A protein surface that mixes oily and charged groups poses a double problem: a binder has to cover the hydrocarbon without stranding a charge away from water. The site considered here, on flavodoxin from Vibrio, was such a surface, with aromatic and aliphatic side chains lying among an arginine and several aspartates. The binder was a nanobody. All structures and all effects on binding described below were computed, and none was measured in a laboratory.

Target sequence: MSTPEIARLKNNWLFDHVNVKFPTKESLQGKVLYQARMDTATYEHYLEVGEQPNGFSLDDIYLVDFHRLTVMFALLQGQQWGSEEEKSAILEFFTQIIFSPPCDLFVGFKDGQPFSTAIVTKHHSTALVSDVFCVGKATDKHFVSAVLEKAKVSASDYDEILIEVVE

Starting nanobody: QVQLQESGGGLVQPGGSLRLSCAASGFTDSILLERWYRQAPGEEREFVAFIFTEGGSTNYADSVKGRFTISRDNGKNTLYLQMNSLKPEDTAVYFCVARDEGLRDSWGQGTQVTVSS

Predicted starting complex, target first:
């Protein structure tokens, strides 16, 4: 399956924060690492499964709306890479984010500990949940559903809702 | 390094109230969120509440919702926990914990809260 338009939009939105006049070397290294990971991504349609058991409370999910919270988001994301150099590059890459449409970042907590991340992108009548990470590397279906609800994305309002999956 | 010192613990009757304080000093500008945990004898540490240092959003364990209120005085770098309608099961050592932007935790030494039935 080719990369959906909304996924290209989200990737370009991320890259635009480092495609600047004077980027840091680490942010460019992070872009390379991120792109290589995205080359393995697949996309699934989100199918609303009706009433969900609440494995994630909406009270435990936070929109990233100040820059120091972006650092927490980036450190969680960095756990997906093995070496300290790679983690540092990913941290630098994500911390270049300037909050702007069409993408919103979310951090989830479990028992007071940062546990999970996601990006929600909205474009016309399509939405994408991407960059999903949960501690332990398993995608948590309850978290995806809770993030969509927190972001006010429902099947009644969108023609298509996609989930980005990276192994 | 962030240094944390709790105070305000003590003995209280069921239904009573206490207000815990946690004074932070050192490199406090890096703190992203501040938390209260508690530990009863022979038990694991239990999350109680947190507050983000920016924006002020709060979170509570289900066992304390509606009874406890976390707050912060930014001018004093002091974290508070107002505990109302106290129950014997709230008896524990209460710890404040600061998490910085590097996800490193700094822990206070704890303050004892005892609710006698």

Residues are numbered sequentially along each chain, without an antibody numbering scheme. Each design was made from, and compared with, the best one so far, called the parent.

## Design 1: E54V

The binder's E54, in CDR2, lay against the target's F66 and formed a salt bridge with its R68. Here E54V, which put a short branched hydrocarbon in its place, lowered predicted binding.

The variant could not be placed on the target with confidence, so its contacts were unknown. Valine has no charge to offer an arginine, and the missing salt bridge was a likely cause. The parent was kept.

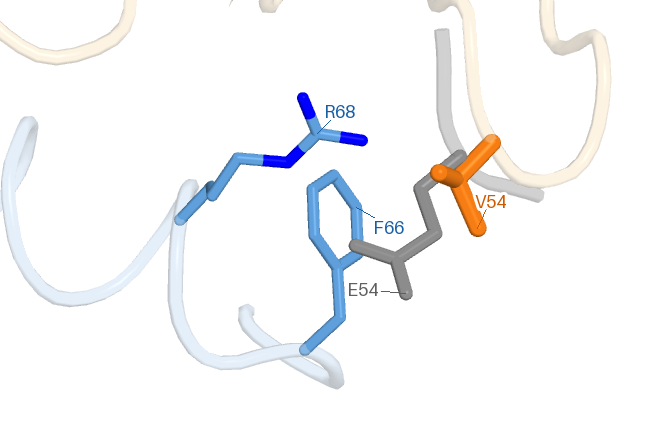
E54V is shown beside the target's F66 and R68, with the old side chain in gray, the new one in orange and target residues in blue. The close-ups each come from a single predicted structure, whose polar contacts are dashed; the text follows the consensus of the predictions, so the two can differ.

## Design 2: L33W

In CDR1, L33 rested against the target's F109. With the much larger indole of L33W, the design underperformed the parent in the prediction.

Again no reliable binding geometry emerged. An aromatic partner for a phenylalanine is chemically reasonable, but tryptophan may have been too bulky for the available space. Leucine stayed.

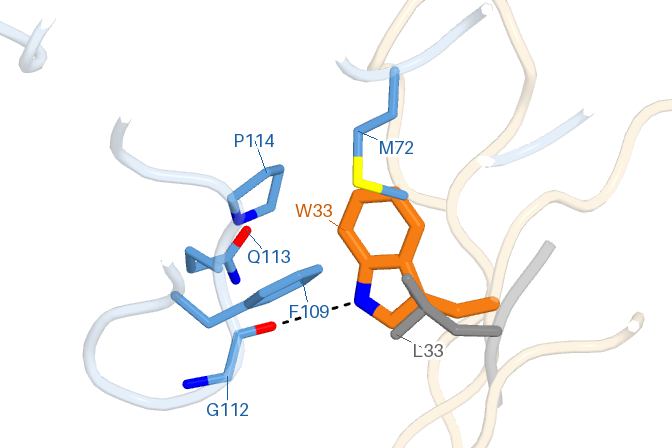
L33W is shown with the target's M72, F109, G112, Q113 and P114.

## Design 3: D29Y

D29, also in CDR1, made a backbone hydrogen bond with the target's R68. Under D29Y, predicted affinity went up sharply.

The tyrosine itself made no lasting contact with the target. The binder's E34 gained a salt bridge with R68, while its I31 lost a backbone hydrogen bond to that arginine. The binder's L32 also left the target's M72, and its R35 lost a hydrogen bond to the target's Q113. These contacts did not explain so large a gain, which may have come indirectly from the way the loop sat. This design became the parent.

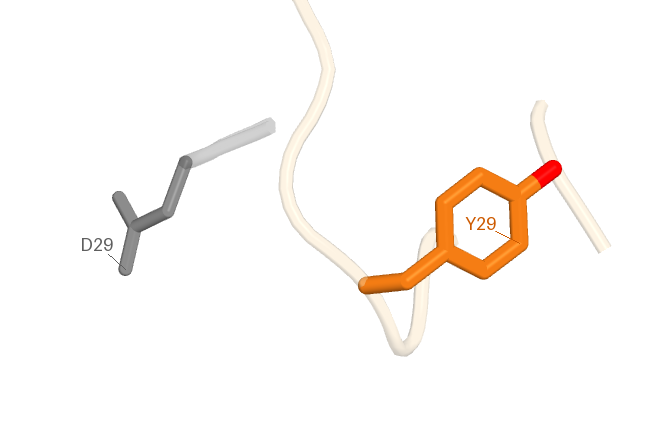
D29Y is shown with the old binder laid onto the new pose, and no target residue is near enough to be drawn.

## Design 4: D105V

D105, in CDR3, only grazed the target's Q113. Here D105V lowered predicted binding by a wide margin.

The modelled complex was too uncertain to interpret. So faint a contact hardly accounted for the loss, and the aspartate may instead have helped to hold CDR3 in shape. It was retained.

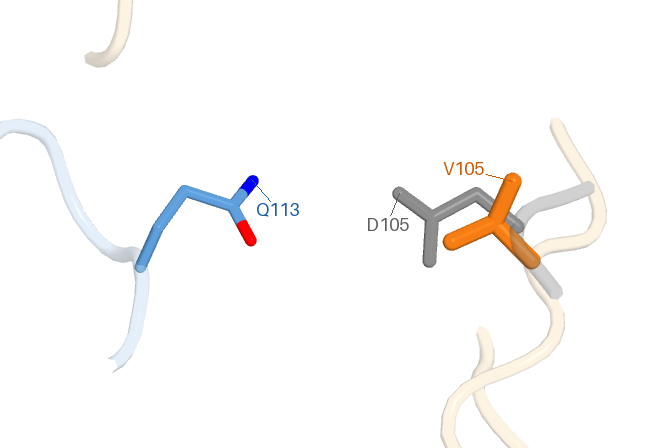
D105V is shown next to the target's Q113.

## Design 5: E54L

The binder's E54 still touched the target's F66 and paired with its R68. Set against the parent, the E54L variant performed far worse in the prediction.

Like valine, leucine left the binder without a dependable placement. Leucine is closer to glutamate in length and could in principle cover a phenyl ring, which suggested that hydrocarbon could not stand in for the charge. The edit was dropped.

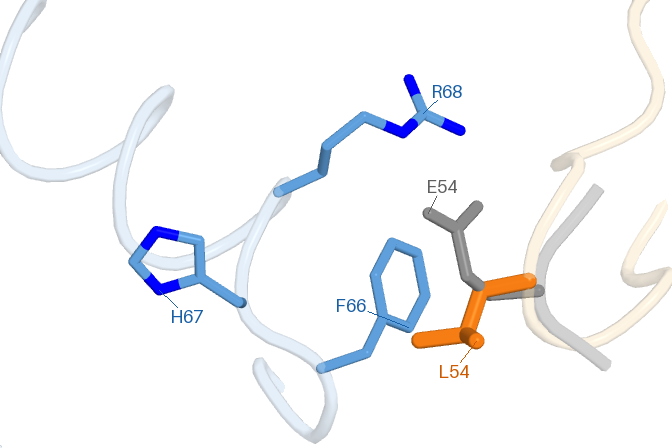
E54L is shown near the target's F66, H67 and R68, with the variant laid onto the earlier design's pose.

## Design 6: L32F

L32, in CDR1, leaned on the target's R68. Under L32F, computed affinity for the target went up.

The phenylalanine kept that contact, and in CDR3 the binder's L103 gained one with the target's M72. Arginine offers a hydrocarbon stem and a flat, positively charged tip, both of which can lie favorably against an aromatic ring. That was a plausible source of the gain, and F32 was carried forward in the new parent.

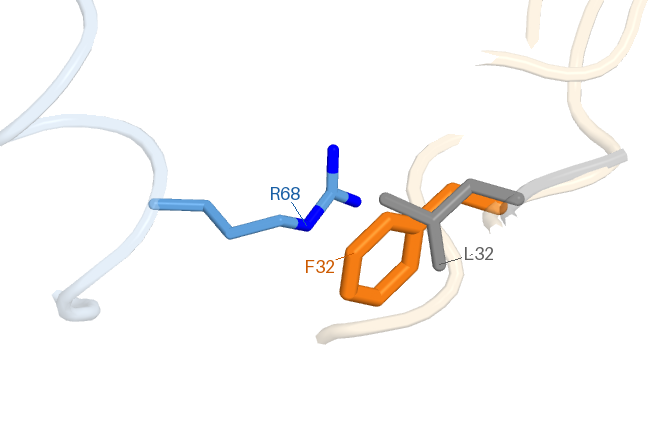
L32F is shown with the target's R68.

## Design 7: E34Q, R35Q and F50H

In CDR1, E34 formed a salt bridge with the target's R68, and R35 brushed its G112 and Q113. In CDR2, F50 lay against the target's Y62, F109 and G112. Here E34Q, R35Q and F50H together greatly lowered predicted binding.

Q34 held no persistent contact, while Q35 hydrogen-bonded to the backbone of G112. H50 still touched Y62 and F109 and added a hydrogen bond to Y62, but the binder's T58 and N59 lost their bonds to that tyrosine. The binder's F32 reached the target's M72, and its E101 reached R68. The new contacts apparently did not repay a lost salt bridge and a more polar ring in an aromatic patch, though no single edit could be blamed. None was kept.

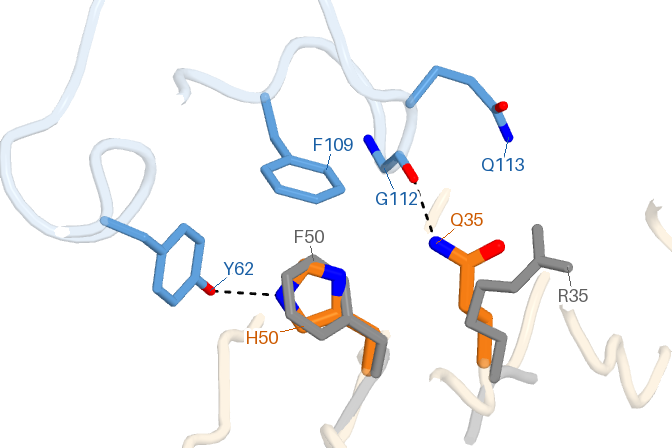
F50H and R35Q are shown with the target's Y62, F109, G112 and Q113.

## Design 8: E101L

E101, in CDR3, made only glancing contact with the target's V71 and L75, both hydrophobic helix residues. With E101L, the design roughly matched the parent in the prediction.

The leucine settled against the target's R68 and V71. Hydrocarbon seemed to suit these neighbors, yet the added contact brought no clear benefit, perhaps because a negative charge near R68 was given up in exchange. The parent was unchanged.

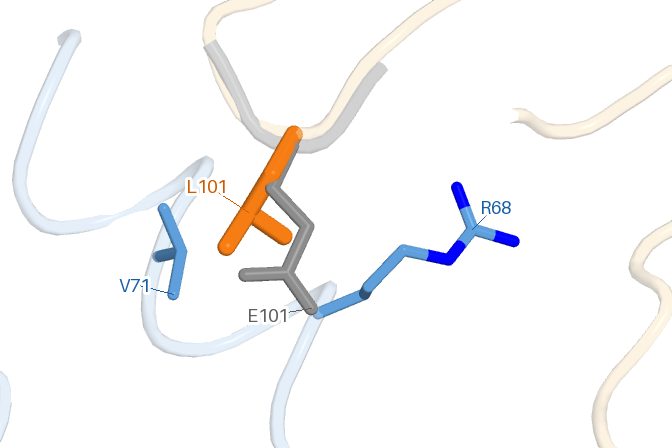
E101L is shown with the target's R68 and V71.

## Design 9: F32S, F50E and E101D

The binder's F32 lay against the target's R68, its F50 covered Y62, F109 and G112, and its E101 skimmed V71 and L75. Under F32S, F50E and E101D, predicted affinity went down steeply.

No trustworthy arrangement of the complex was found. Removing aromatic rings and pointing a carboxylate at a largely nonpolar patch would both be expected to cost binding, but the effects could not be separated. All three edits were discarded.

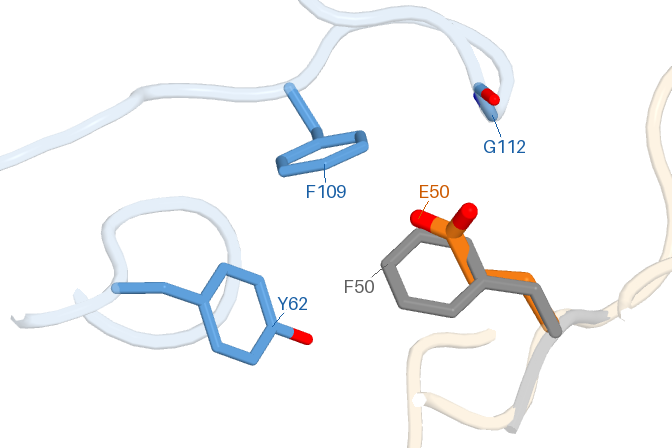
F50E is shown with the target's Y62, F109 and G112, the variant having been laid onto the earlier design's pose.

## Design 10: E54D

The binder's E54, in contact with the target's F66 and R68, was shortened by one methylene group with its charge preserved. Here E54D lowered predicted binding.

The aspartate kept the salt bridge and touched both target residues, but the binder's T58 lost its backbone hydrogen bond to the target's Y62. The shorter chain may have pulled CDR2 out of position in reaching the arginine. Taken with valine and leucine, this suggested that both charge and reach mattered. Glutamate remained.

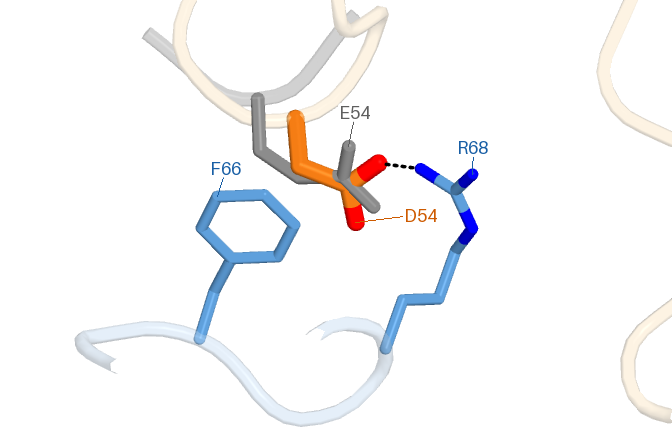
E54D is shown with the target's F66 and R68.

## Design 11: R35L, E101L and G102L

The binder's R35 lightly touched the target's G112 and Q113, its E101 lightly touched V71 and L75, and its G102 had no consistent partner. The set R35L, E101L and G102L outperformed the parent in the prediction.

L101 lay across the target's R68, V71 and M72, whereas L35 only brushed G112 and L102 stayed largely clear of the target. The binder's F32 extended to the target's F66 and L69, and its I31 regained the backbone hydrogen bond to R68. The binder's E34 lost its salt bridge, and framework residue Y37 lost its hydrogen bonds to the target's D111 and Q113.

Broader nonpolar contact along the helix probably outweighed these polar losses. Since E101L alone had made little difference, the gain appeared to need at least one of the other edits. All three passed into the new parent.

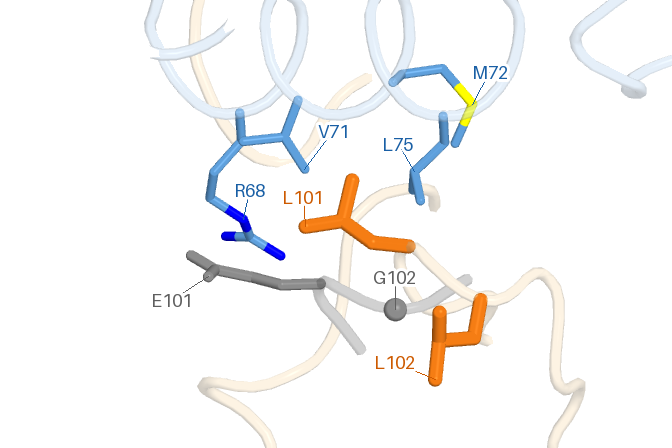
E101L and G102L are shown with the target's R68, V71, M72 and L75.

## Design 12: F52L

F52, in CDR2, sat among the target's Y62, F66, L69 and F109. Under F52L, computed affinity went down substantially.

Leucine reached Y62 and F66 but no longer L69 or F109. The binder's F32 and L33 picked up F109, while F32 lost F66 and the binder's L101 lost the target's M72. The smaller side chain probably could not span this hydrophobic cluster, and its neighbors compensated poorly. Phenylalanine was kept.

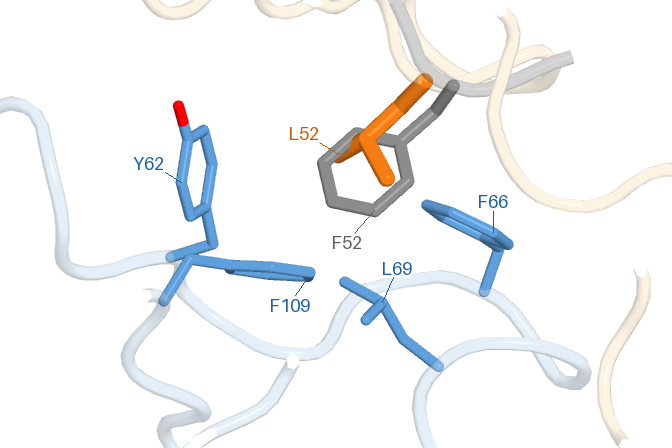
F52L is shown among the target's Y62, F66, L69 and F109.

## Design 13: L101F

The binder's L101 covered the target's R68, V71 and M72. Here L101F markedly lowered predicted binding.

The ring touched R68 and V71 but missed M72, and the binder's F32 lost the target's L69. New contacts, from the binder's L103 to M72 and from its Y37 to the target's Q113, did not make up the difference. Both glutamate and leucine had been tolerated here, so the rigid bulk of the ring was a likely problem. Leucine stayed.

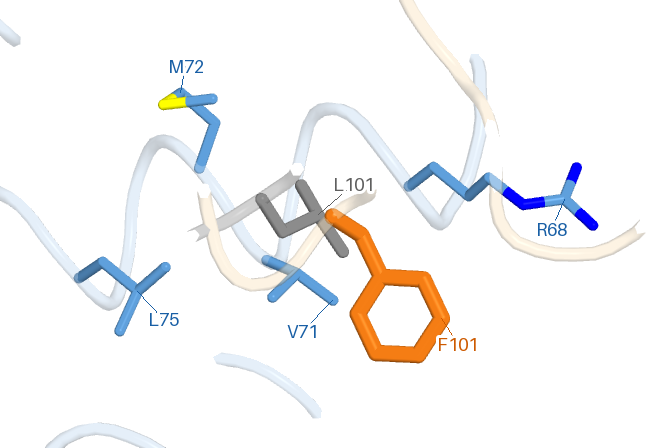
L101F is shown with the target's R68, V71, M72 and L75.

## Design 14: S57G

The binder's S57, in CDR2, rested against the target's Y62. With S57G, which removed the side chain, the design was about level with the parent in the prediction.

Glycine made no stable contact, so the serine's touch on the tyrosine had presumably contributed little. The parent was retained.

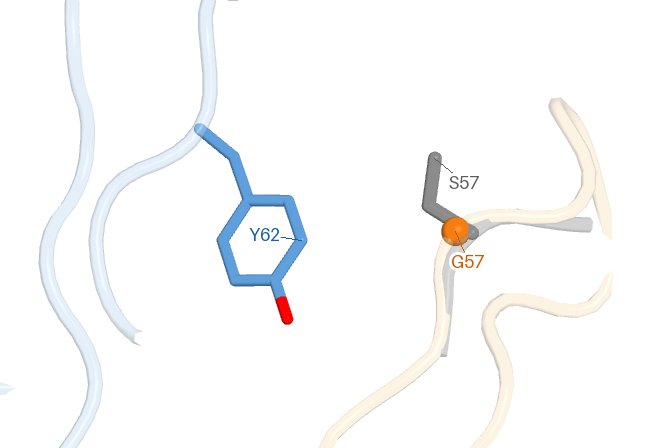
S57G is shown beside the target's Y62.

## Design 15: L35N, T58V and R99T

The binder's L35 grazed the target's G112, its T58 made a backbone hydrogen bond with Y62, and its R99, in CDR3, hydrogen-bonded to the backbone of G112. Under L35N, T58V and R99T, predicted affinity fell heavily.

Only faint contacts remained for N35 with G112, V58 with Y62 and T99 with R68. The binder's E34 salt bridge and Y37 hydrogen bonds returned, while its I31 lost the bond to R68 and its F32 withdrew from the target's F66 and L69. This reversed much of the rearrangement in design 11 and, along with the bonds lost at positions 58 and 99, may have caused the drop. The individual edits were not isolated, and none was adopted.

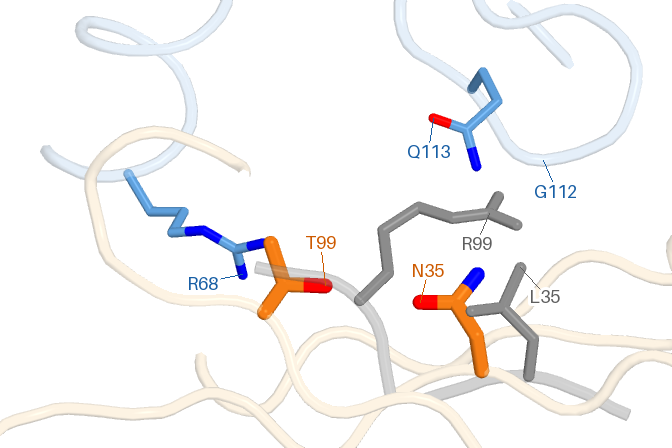
R99T and L35N are shown with the target's R68, G112 and Q113.

## What the site favored

The best design overall was design 11, carrying D29Y, L32F, R35L, E101L and G102L. It was predicted to bind far better than the starting nanobody, with a confidently modelled interface.

Final nanobody: QVQLQESGGGLVQPGGSLRLSCAASGFTYSIFLELWYRQAPGEEREFVAFIFTEGGSTNYADSVKGRFTISRDNGKNTLYLQMNSLKPEDTAVYFCVARDLLLRDSWGQGTQVTVSS

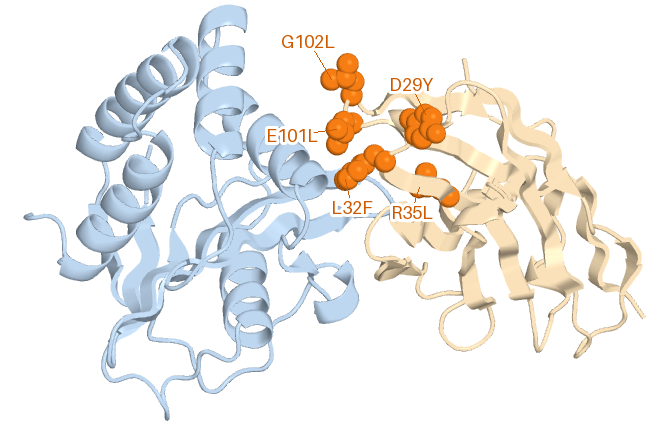
The whole final complex is shown with the target in pale blue, the binder in pale orange and the side chains that differ from the start as orange spheres.

The predictions favored an aromatic core. The binder's F52 spanned the target's Y62, F66, L69 and F109, with F50 alongside, although F50 was changed only in combinations. The binder's F32 covered the target's F66, R68, L69 and M72, and its L101 continued along the helix to V71, as part of a favorable set with L35 and L102. Tyrosine at binder position 29 was strongly favored without a lasting contact of its own.

Around this core, the predictions favored glutamate at binder position 54, with the charge and length to meet the target's R68. The best design also kept hydrogen bonds from the binder's T58 and N59 to the target's Y62 and from its R99 to G112, plus a salt bridge from its K65 to the target's D59, though these were not tested singly.

In the binder, the predictions argued against a hydrophobic or shortened residue at 54, leucine at 52, larger rings in place of leucine at 33 or 101, and valine in place of D105. They favored nonpolar side chains sized to their space, bordered by polar groups that could reach their partners.